# Substitutions in a nanobody directed at HypC

The target is the hydrogenase assembly protein HypC: MCLAVPMKVIEIDGNQAKVEMGGTMRTVGLDIIDPLPKVGDYVIVHAGFVINIIDEAEAQVILQDFQQMFGDDYEALI

The starting binder is a nanobody of 122 residues: QVQLQESGGGLVQAGGSLRLSCAASGTIRLIIAAGWYRQAPGKERELVASILDGGGTNYADSVKGRFTISRDNAKNTVYLQMNSLKPEDTAVYYCAVIAIRRDSPGYIGRYWGQGTQVTVSS

This is the structural model for those sequences.
């Protein structure tokens, strides 16, 4: 499972975080990111691990790009 | 910096096939999404096909069943297999990617190739 879309950090517990996009939540690893994200940050997740932290404005631009490339129902592809 | 190089275009008879390649190079950490666009003379550029990092795809109605987008993550290369080509497929085809760069944390950009001509004759 590879999901390189922006997700919002809801909760952090040790080396794991709960993240969400569009009401979908999942648990992801923090083992390969430094510095660690904070609750409320947007992150990029790949192969179950956070690989990048981005700000909200950049996250919104990327999600709009996905909407343009994949249509209004792009969440069905993630 | 990220550079895209398209190849595989050319002249082909109607009913034929071509395979376009888009090789991405530079300081790429991850290609999040990639797409092929086309622009015929006098028309607006249109999305043809797109693919997510996770493998989800989208196609324009005019190419469904004939074109297939794919990617090779090891080579940072995106492909467009075009079968059953028609004269109306004649256009300049452009590759685009949305990518995370390794040299700018938090920076994500959209990058374009220079295009490759596809000409389909009857």
């Amino acid at each position: 499972m590879c999901l390189a879309v922006p997700m919002k950090v809801i909760e952090i517990d040790g080396n794991q975080a709960k993240v969400e996009m569009g009401g979908t939540m999942r648990t992801v690893g923090l083992d390969i990111i430094d510095p660690l994200p904070k609750v409320g940050d947007y992150v990029i997740v790949h192969a179950g691990f956070v690989i990048n932290i981005i700000d909200e404005a950049e996250a919104q631009v990327i999600l709009q790009d996905f909407q343009q490339m994949f249509g209004d129902d792009y969440e069905a592809l993630i | 910096q990220v550079q895209l190089q398209e190849s595989g275009g050319g002249l082909v008879q109607a009913g034929g096939s071509l395979r376009l390649s888009c090789a991405a190079s530079g300081t790429i950490r991850l290609i999040i999404a990639a797409g092929w666009y086309r622009q015929a003379p006098g028309k607006e550029r249109e999305l043809v096909a797109s693919i997510l990092d996770g493998g989800g795809t989208n196609y324009a109605d005019s190419v469904k069943g004939r074109f297939t987008i794919s990617r090779d993550n090891a080579k940072n290369t995106v492909y467009l297999q075009m079968n059953s080509l028609k004269p109306e497929d004649t256009a300049v085809y452009y590759c685009a990617v949305i990518a995370i760069r390794r040299d700018s944390p938090g920076y994500i950009g959209r990058y374009w190739g220079q295009g490759t001509q596809v000409t389909v004759s009857s």

The site on HypC combines helical residues, including Asp65, Phe66, Met69 and Phe70, with strand residues such as Ile44, Ile51 and Asn52 and an amino-terminal loop. Numbering is sequential along each chain and follows no antibody scheme. All structures and effects described here are computed predictions, not measurements. Each step is compared with the parent, the best design so far, and only an improvement replaces it.

1. Ser50 to Val in CDR2 is paired with Gly106 to Trp in CDR3. The parent cannot be placed reliably on HypC, so its contacts are unknown. The predicted effect on binding is unfavorable. The variant's placement is also uncertain, leaving the loss unexplained.

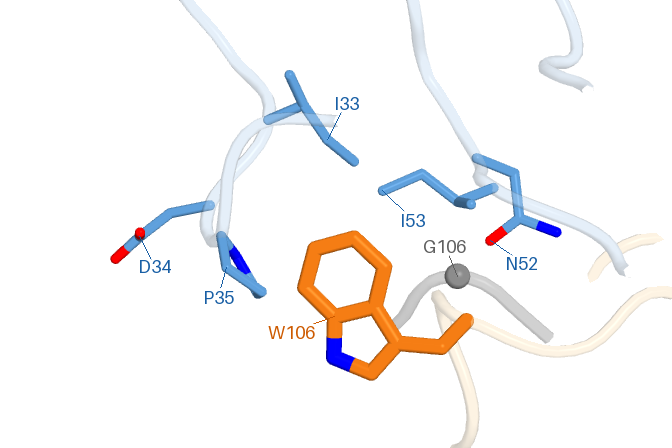
Gly106 to Trp near target Asp34, Pro35 and Asn52, with the old binder laid onto the new pose (old side chain gray, new orange, target residues blue). The close-ups each come from a single predicted structure, whose polar contacts are dashed; the discussion ignores those that don't recur across predictions.

2. Ala34 to Phe replaces a CDR1 methyl group, whose partners are unknown, with an aromatic side chain. Given this substitution, the binder is predicted to bind worse. No reliable complex emerges, but the position may lack room for a ring.

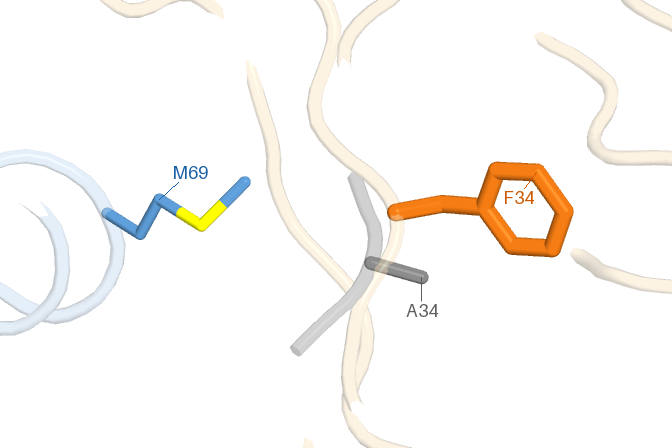
Ala34 to Phe, with target Met69.

3. Leu52 to Asn and Asp53 to Pro alter adjacent CDR2 residues with no assignable contacts. Against the parent, the pair is expected to lose on binding. Proline restricts the backbone and might distort the loop, though neither substitution is isolated and the placement stays unresolved.

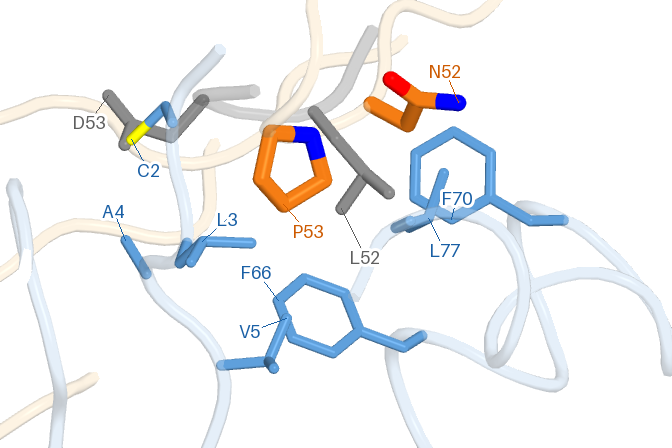
Leu52 to Asn and Asp53 to Pro, with target Leu3, Ala4, Phe66 and Phe70.

4. Leu30 to Ile moves a side-chain branch closer to the CDR1 backbone. Modelling suggests that this hinders recognition of the target. Both residues are hydrophobic, so shape may matter, but there is no dependable geometry to show how.

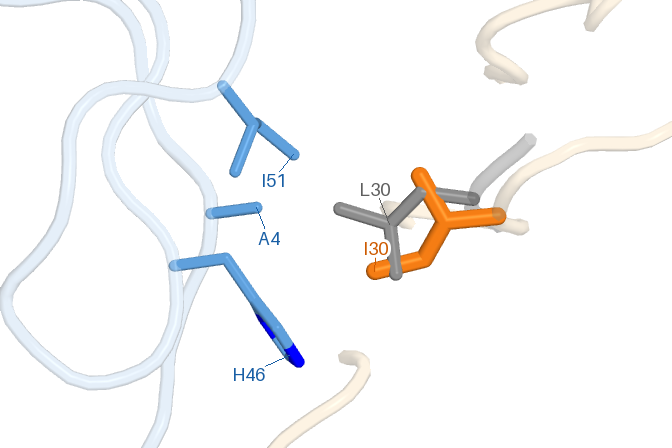
Leu30 to Ile, with target Ala4, His46 and Ile51.

5. Ile51 to Lys and Gly54 to Tyr add charge and bulk to the binder's CDR2. With both, the binder is predicted to rank below the parent. Contacts are undefined before and after, and the cost cannot be assigned to either substitution.

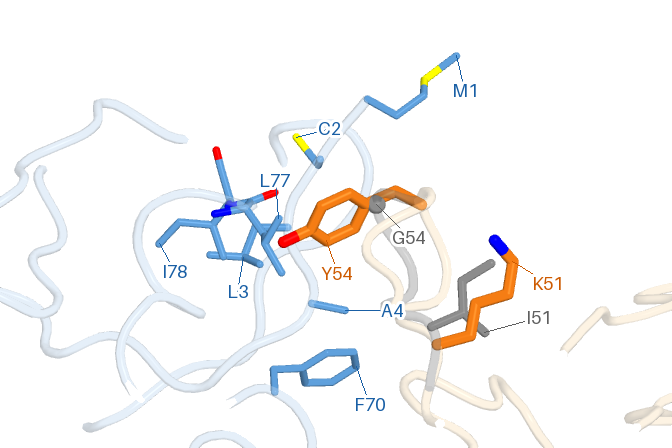
Ile51 to Lys and Gly54 to Tyr, with target Met1, Leu3, Phe70 and Leu77.

6. Leu52 to Ile exchanges one hydrophobic isomer for another in CDR2. The variant is expected to roughly match the parent as a binder, and Leu52 stays. Branching here seems to matter little in this still poorly placed design.

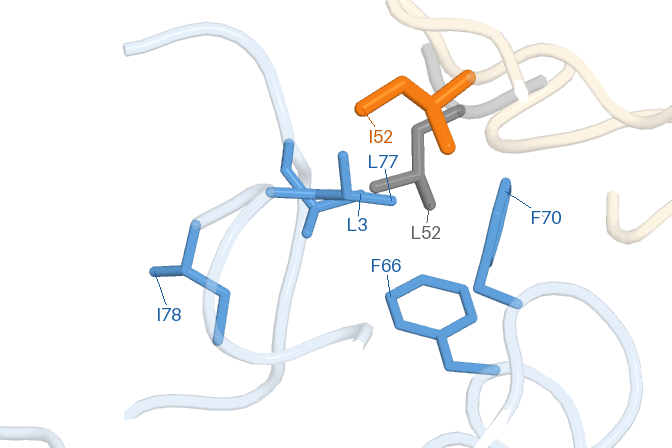
Leu52 to Ile, with target Leu3, Phe66, Phe70 and Leu77.

7. Ser50 to Asp puts a carboxylate in place of a CDR2 hydroxyl. The predicted effect on binding is unfavorable. Burying a charge could be costly, although neither model is firm enough to establish burial.

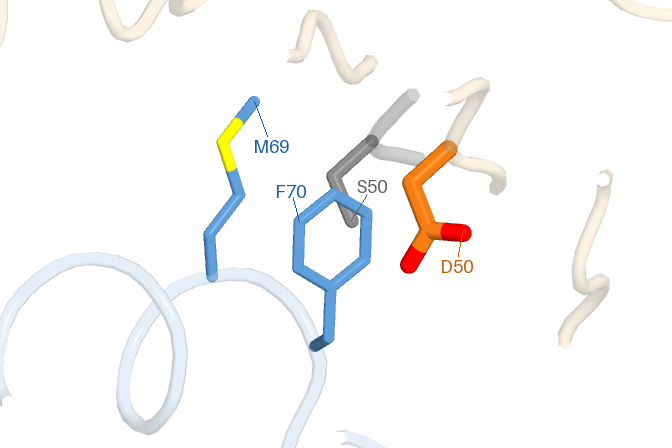
Ser50 to Asp, with target Met69 and Phe70.

8. Leu52 to Phe in CDR2 and Ile108 to Phe in CDR3 replace aliphatic side chains with rings. So modified, the binder is expected to bind HypC less well. Either ring might be too bulky, but the complex remains too uncertain to tell.

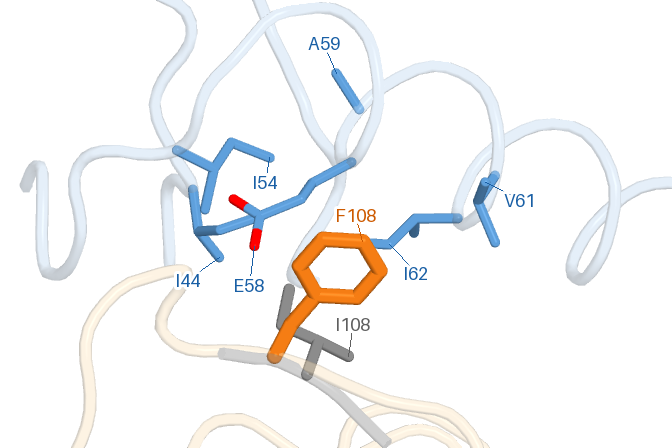
Ile108 to Phe, with target Ile44, Ile54, Glu58 and Ile62.

9. Arg110 to Lys keeps the positive charge at a CDR3 position with no known partner. Against the parent, it is predicted to win on binding, and it is carried forward. The binder now has a credible placement, in which Lys110 lies against target Asp65 and forms a salt bridge with it. Since arginine is also a cation, the advantage presumably comes from the size or geometry of the charged group.

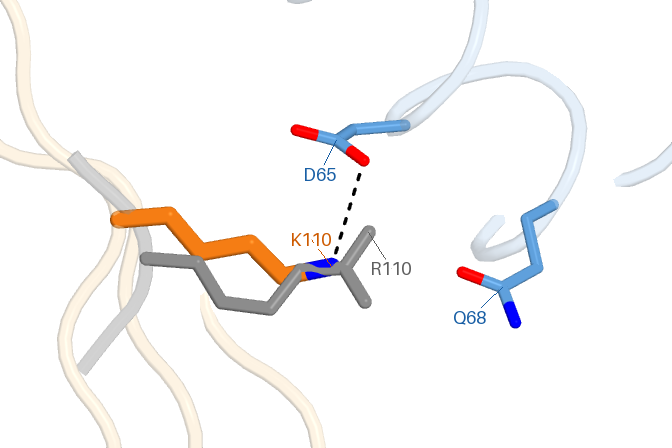
Arg110 to Lys, with target Asp65 and Gln68.

10. Arg29 to Leu in CDR1 accompanies Gly106 to Pro in CDR3. Arg29 rests on target Ile51 and hydrogen-bonds to its backbone, while Gly106 only grazes target Asn52, Ile53 and Ile54. Modelling suggests that the pair enhances recognition, and both are kept. Leu29 makes little contact, but Pro106 now sits against target Ile51 and forms a backbone hydrogen bond to target Asn52. Binder Pro105 and Ile108 gain packing on target Asn52 and Pro6, respectively, while some contacts with target His46 and Met69 disappear. Proline may stiffen CDR3 in a useful shape, though its contribution is not isolated.

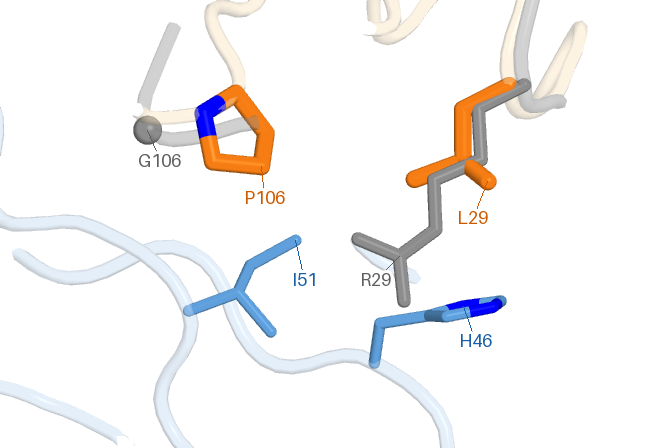
Arg29 to Leu and Gly106 to Pro near target His46 and Ile51, with the old binder laid onto the new pose.

11. Leu29 to Trp is combined with Lys110 to Gly. Leu29 brushes target His46 and Ile51, and Lys110 pairs with target Asp65. With these substitutions, the binder is predicted to rank far below the parent. Trp29 hardly reaches the target, and Gly110 cannot form the salt bridge, a plausible cause of the loss. Binder Tyr37 also trades target Gln68 for Met69, and binder Ala33 loses its packing against target Phe66.

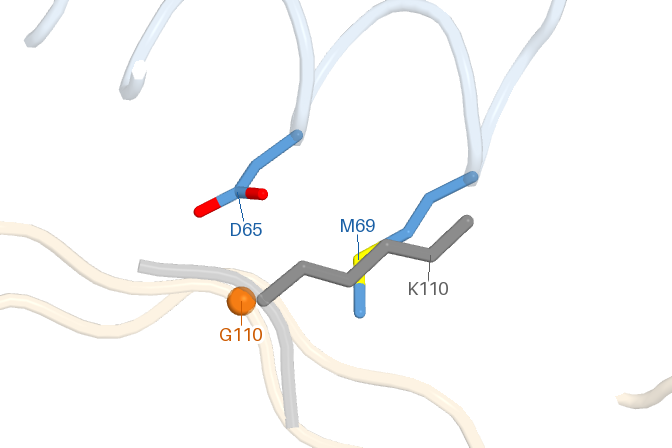
Lys110 to Gly near target Asp65 and Met69, with the old binder laid onto the new pose.

12. Ala34 to Glu comes with Ser50 to Leu. Ala34 lightly touches target Met69, while Ser50 hydrogen-bonds to that residue's backbone and packs against it and target Phe70. The parent is expected to remain much the better binder. Glu34 finds no stable partner, and Leu50 spreads over target Asp65, Phe66, Met69 and Phe70 without the hydrogen bond. The binder shifts, suggesting that the larger side chains do not fit the earlier arrangement.

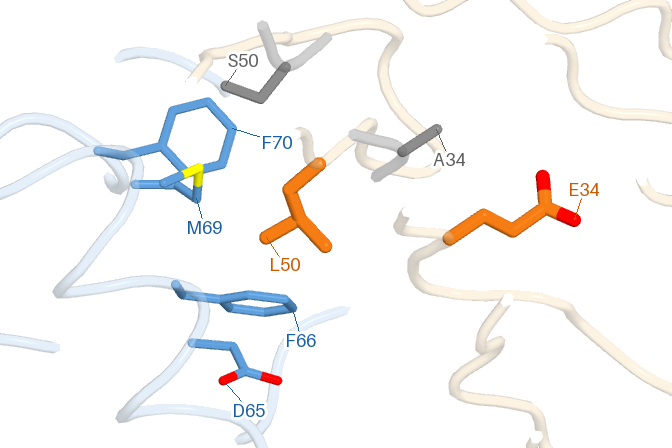
Ala34 to Glu and Ser50 to Leu, with target Asp65, Phe66, Met69 and Phe70.

13. Leu52 to Thr is paired with Tyr107 to Asn in CDR3. Leu52 lies against target Phe66, Phe70 and Leu77, whereas Tyr107 skims target Ile44, Asn52, Ile54 and Glu58. The predicted effect on binding is favorable, and both pass into the parent. Thr52 keeps the phenylalanine contacts but gives up Leu77, and Asn107 remains peripheral. These contacts do not explain the gain.

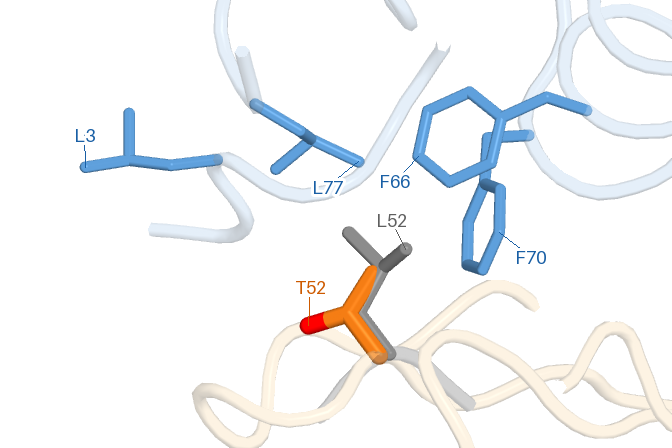
Leu52 to Thr, with target Leu3, Phe66, Phe70 and Leu77.

14. Ala33 to Gln and Ala34 to Leu enlarge neighbors in CDR1. Ala33 nestles against target Phe66 and Phe70, and Ala34 just reaches target Met69. Given this pair, the binder is predicted to bind far worse. It can no longer be placed reliably, perhaps because close approach to the helix requires small side chains here.

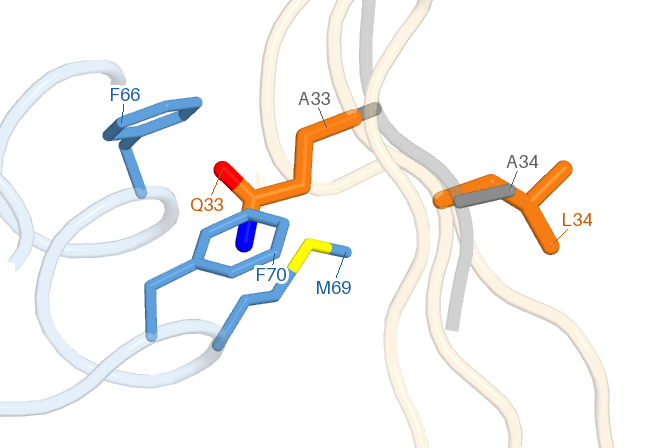
Ala33 to Gln and Ala34 to Leu near target Phe66, Met69 and Phe70, with the variant laid onto the earlier design's pose.

15. Gly35 to Thr adds a branched side chain where CDR1 makes marginal contact with target Met69. Against the parent, it is expected to lose heavily on binding. Thr35 touches Met69 just as lightly, but binder Tyr37 loses its hydrogen bond to target Gln68, and binder Ile98 its packing against target Asp65. The added bulk probably acts indirectly, by disturbing its neighbors.

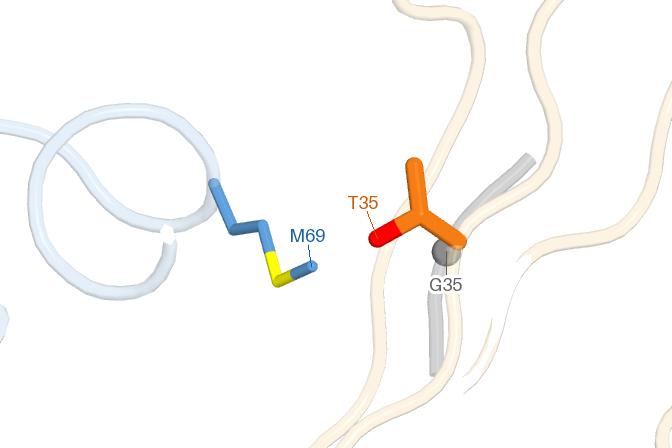
Gly35 to Thr, with target Met69.

16. Ile51 to Phe is combined with Lys110 to Tyr. Binder Ile51 scarcely meets target Phe70, while Lys110 holds the salt bridge to target Asp65. Modelling suggests that the pair severely hinders recognition. No dependable placement survives. Removal of the charge would fit step 11, although both steps include a second substitution.

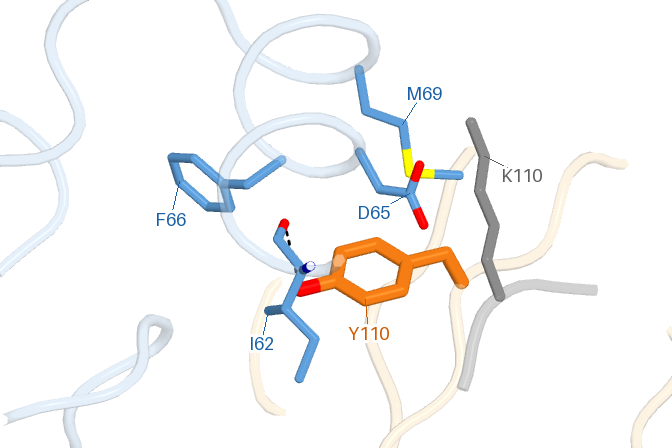
Lys110 to Tyr, with target Ile62, Asp65, Phe66 and Met69.

17. Gly56 to Ile adds a hydrophobic side chain where CDR2 only brushes target Phe70. The parent is expected to be outperformed as a binder, and the substitution is kept. Ile56 packs against target Leu77, probably burying additional nonpolar surface.

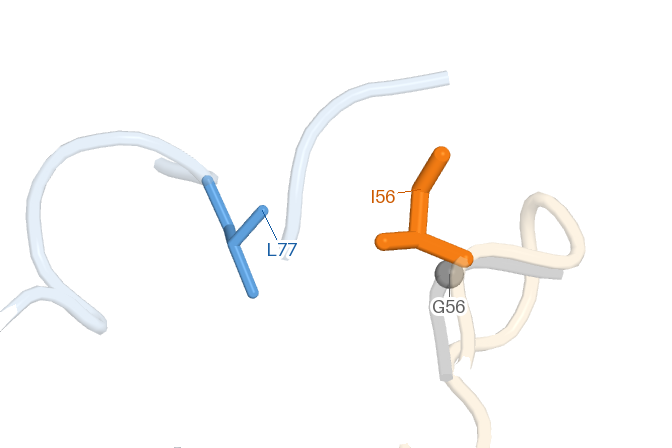
Gly56 to Ile, with target Leu77.

The best design carries Arg29 to Leu, Leu52 to Thr, Gly56 to Ile, Gly106 to Pro, Tyr107 to Asn and Arg110 to Lys. Its interface is confidently modelled, and it is predicted to bind far better than the start.

Its sequence is: QVQLQESGGGLVQAGGSLRLSCAASGTILLIIAAGWYRQAPGKERELVASITDGGITNYADSVKGRFTISRDNAKNTVYLQMNSLKPEDTAVYYCAVIAIRRDSPPNIGKYWGQGTQVTVSS

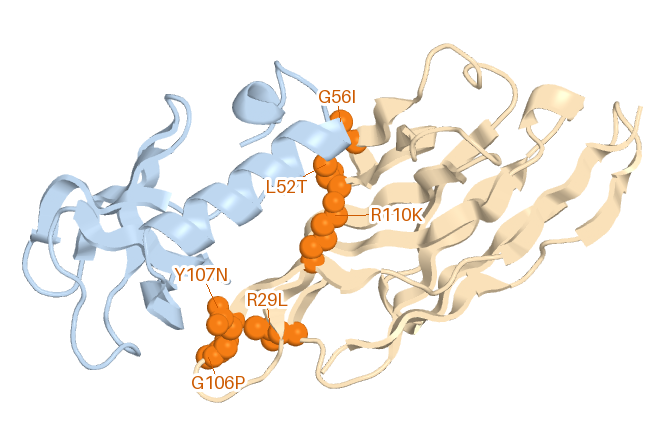
The final complex, with HypC pale blue, the binder pale orange and side chains that differ from the start as orange spheres.

The predictions favor a largely hydrophobic interface with a few well-placed polar contacts. At the target helix, binder Ile32, Ala33, Leu47, Thr52 and Ile98 together cover Phe66, Met69 and Phe70. Binder Ser50 and Asn58 hydrogen-bond to the backbone of target Met69. On the strand side, binder Pro105 and Pro106 meet target Asn52 and Ile51, while binder Ile100 and Ile108 cover target Ile44.

The clearest predicted gains come from lysine at binder position 110, opposite target Asp65, and isoleucine at 56, against target Leu77. Leu29 with Pro106, and Thr52 with Asn107, are supported only as pairs. The predictions favor keeping binder positions 33 to 35 small, and they discourage replacing Ser50 or removing the charge at 110, although much of that evidence also comes from paired substitutions.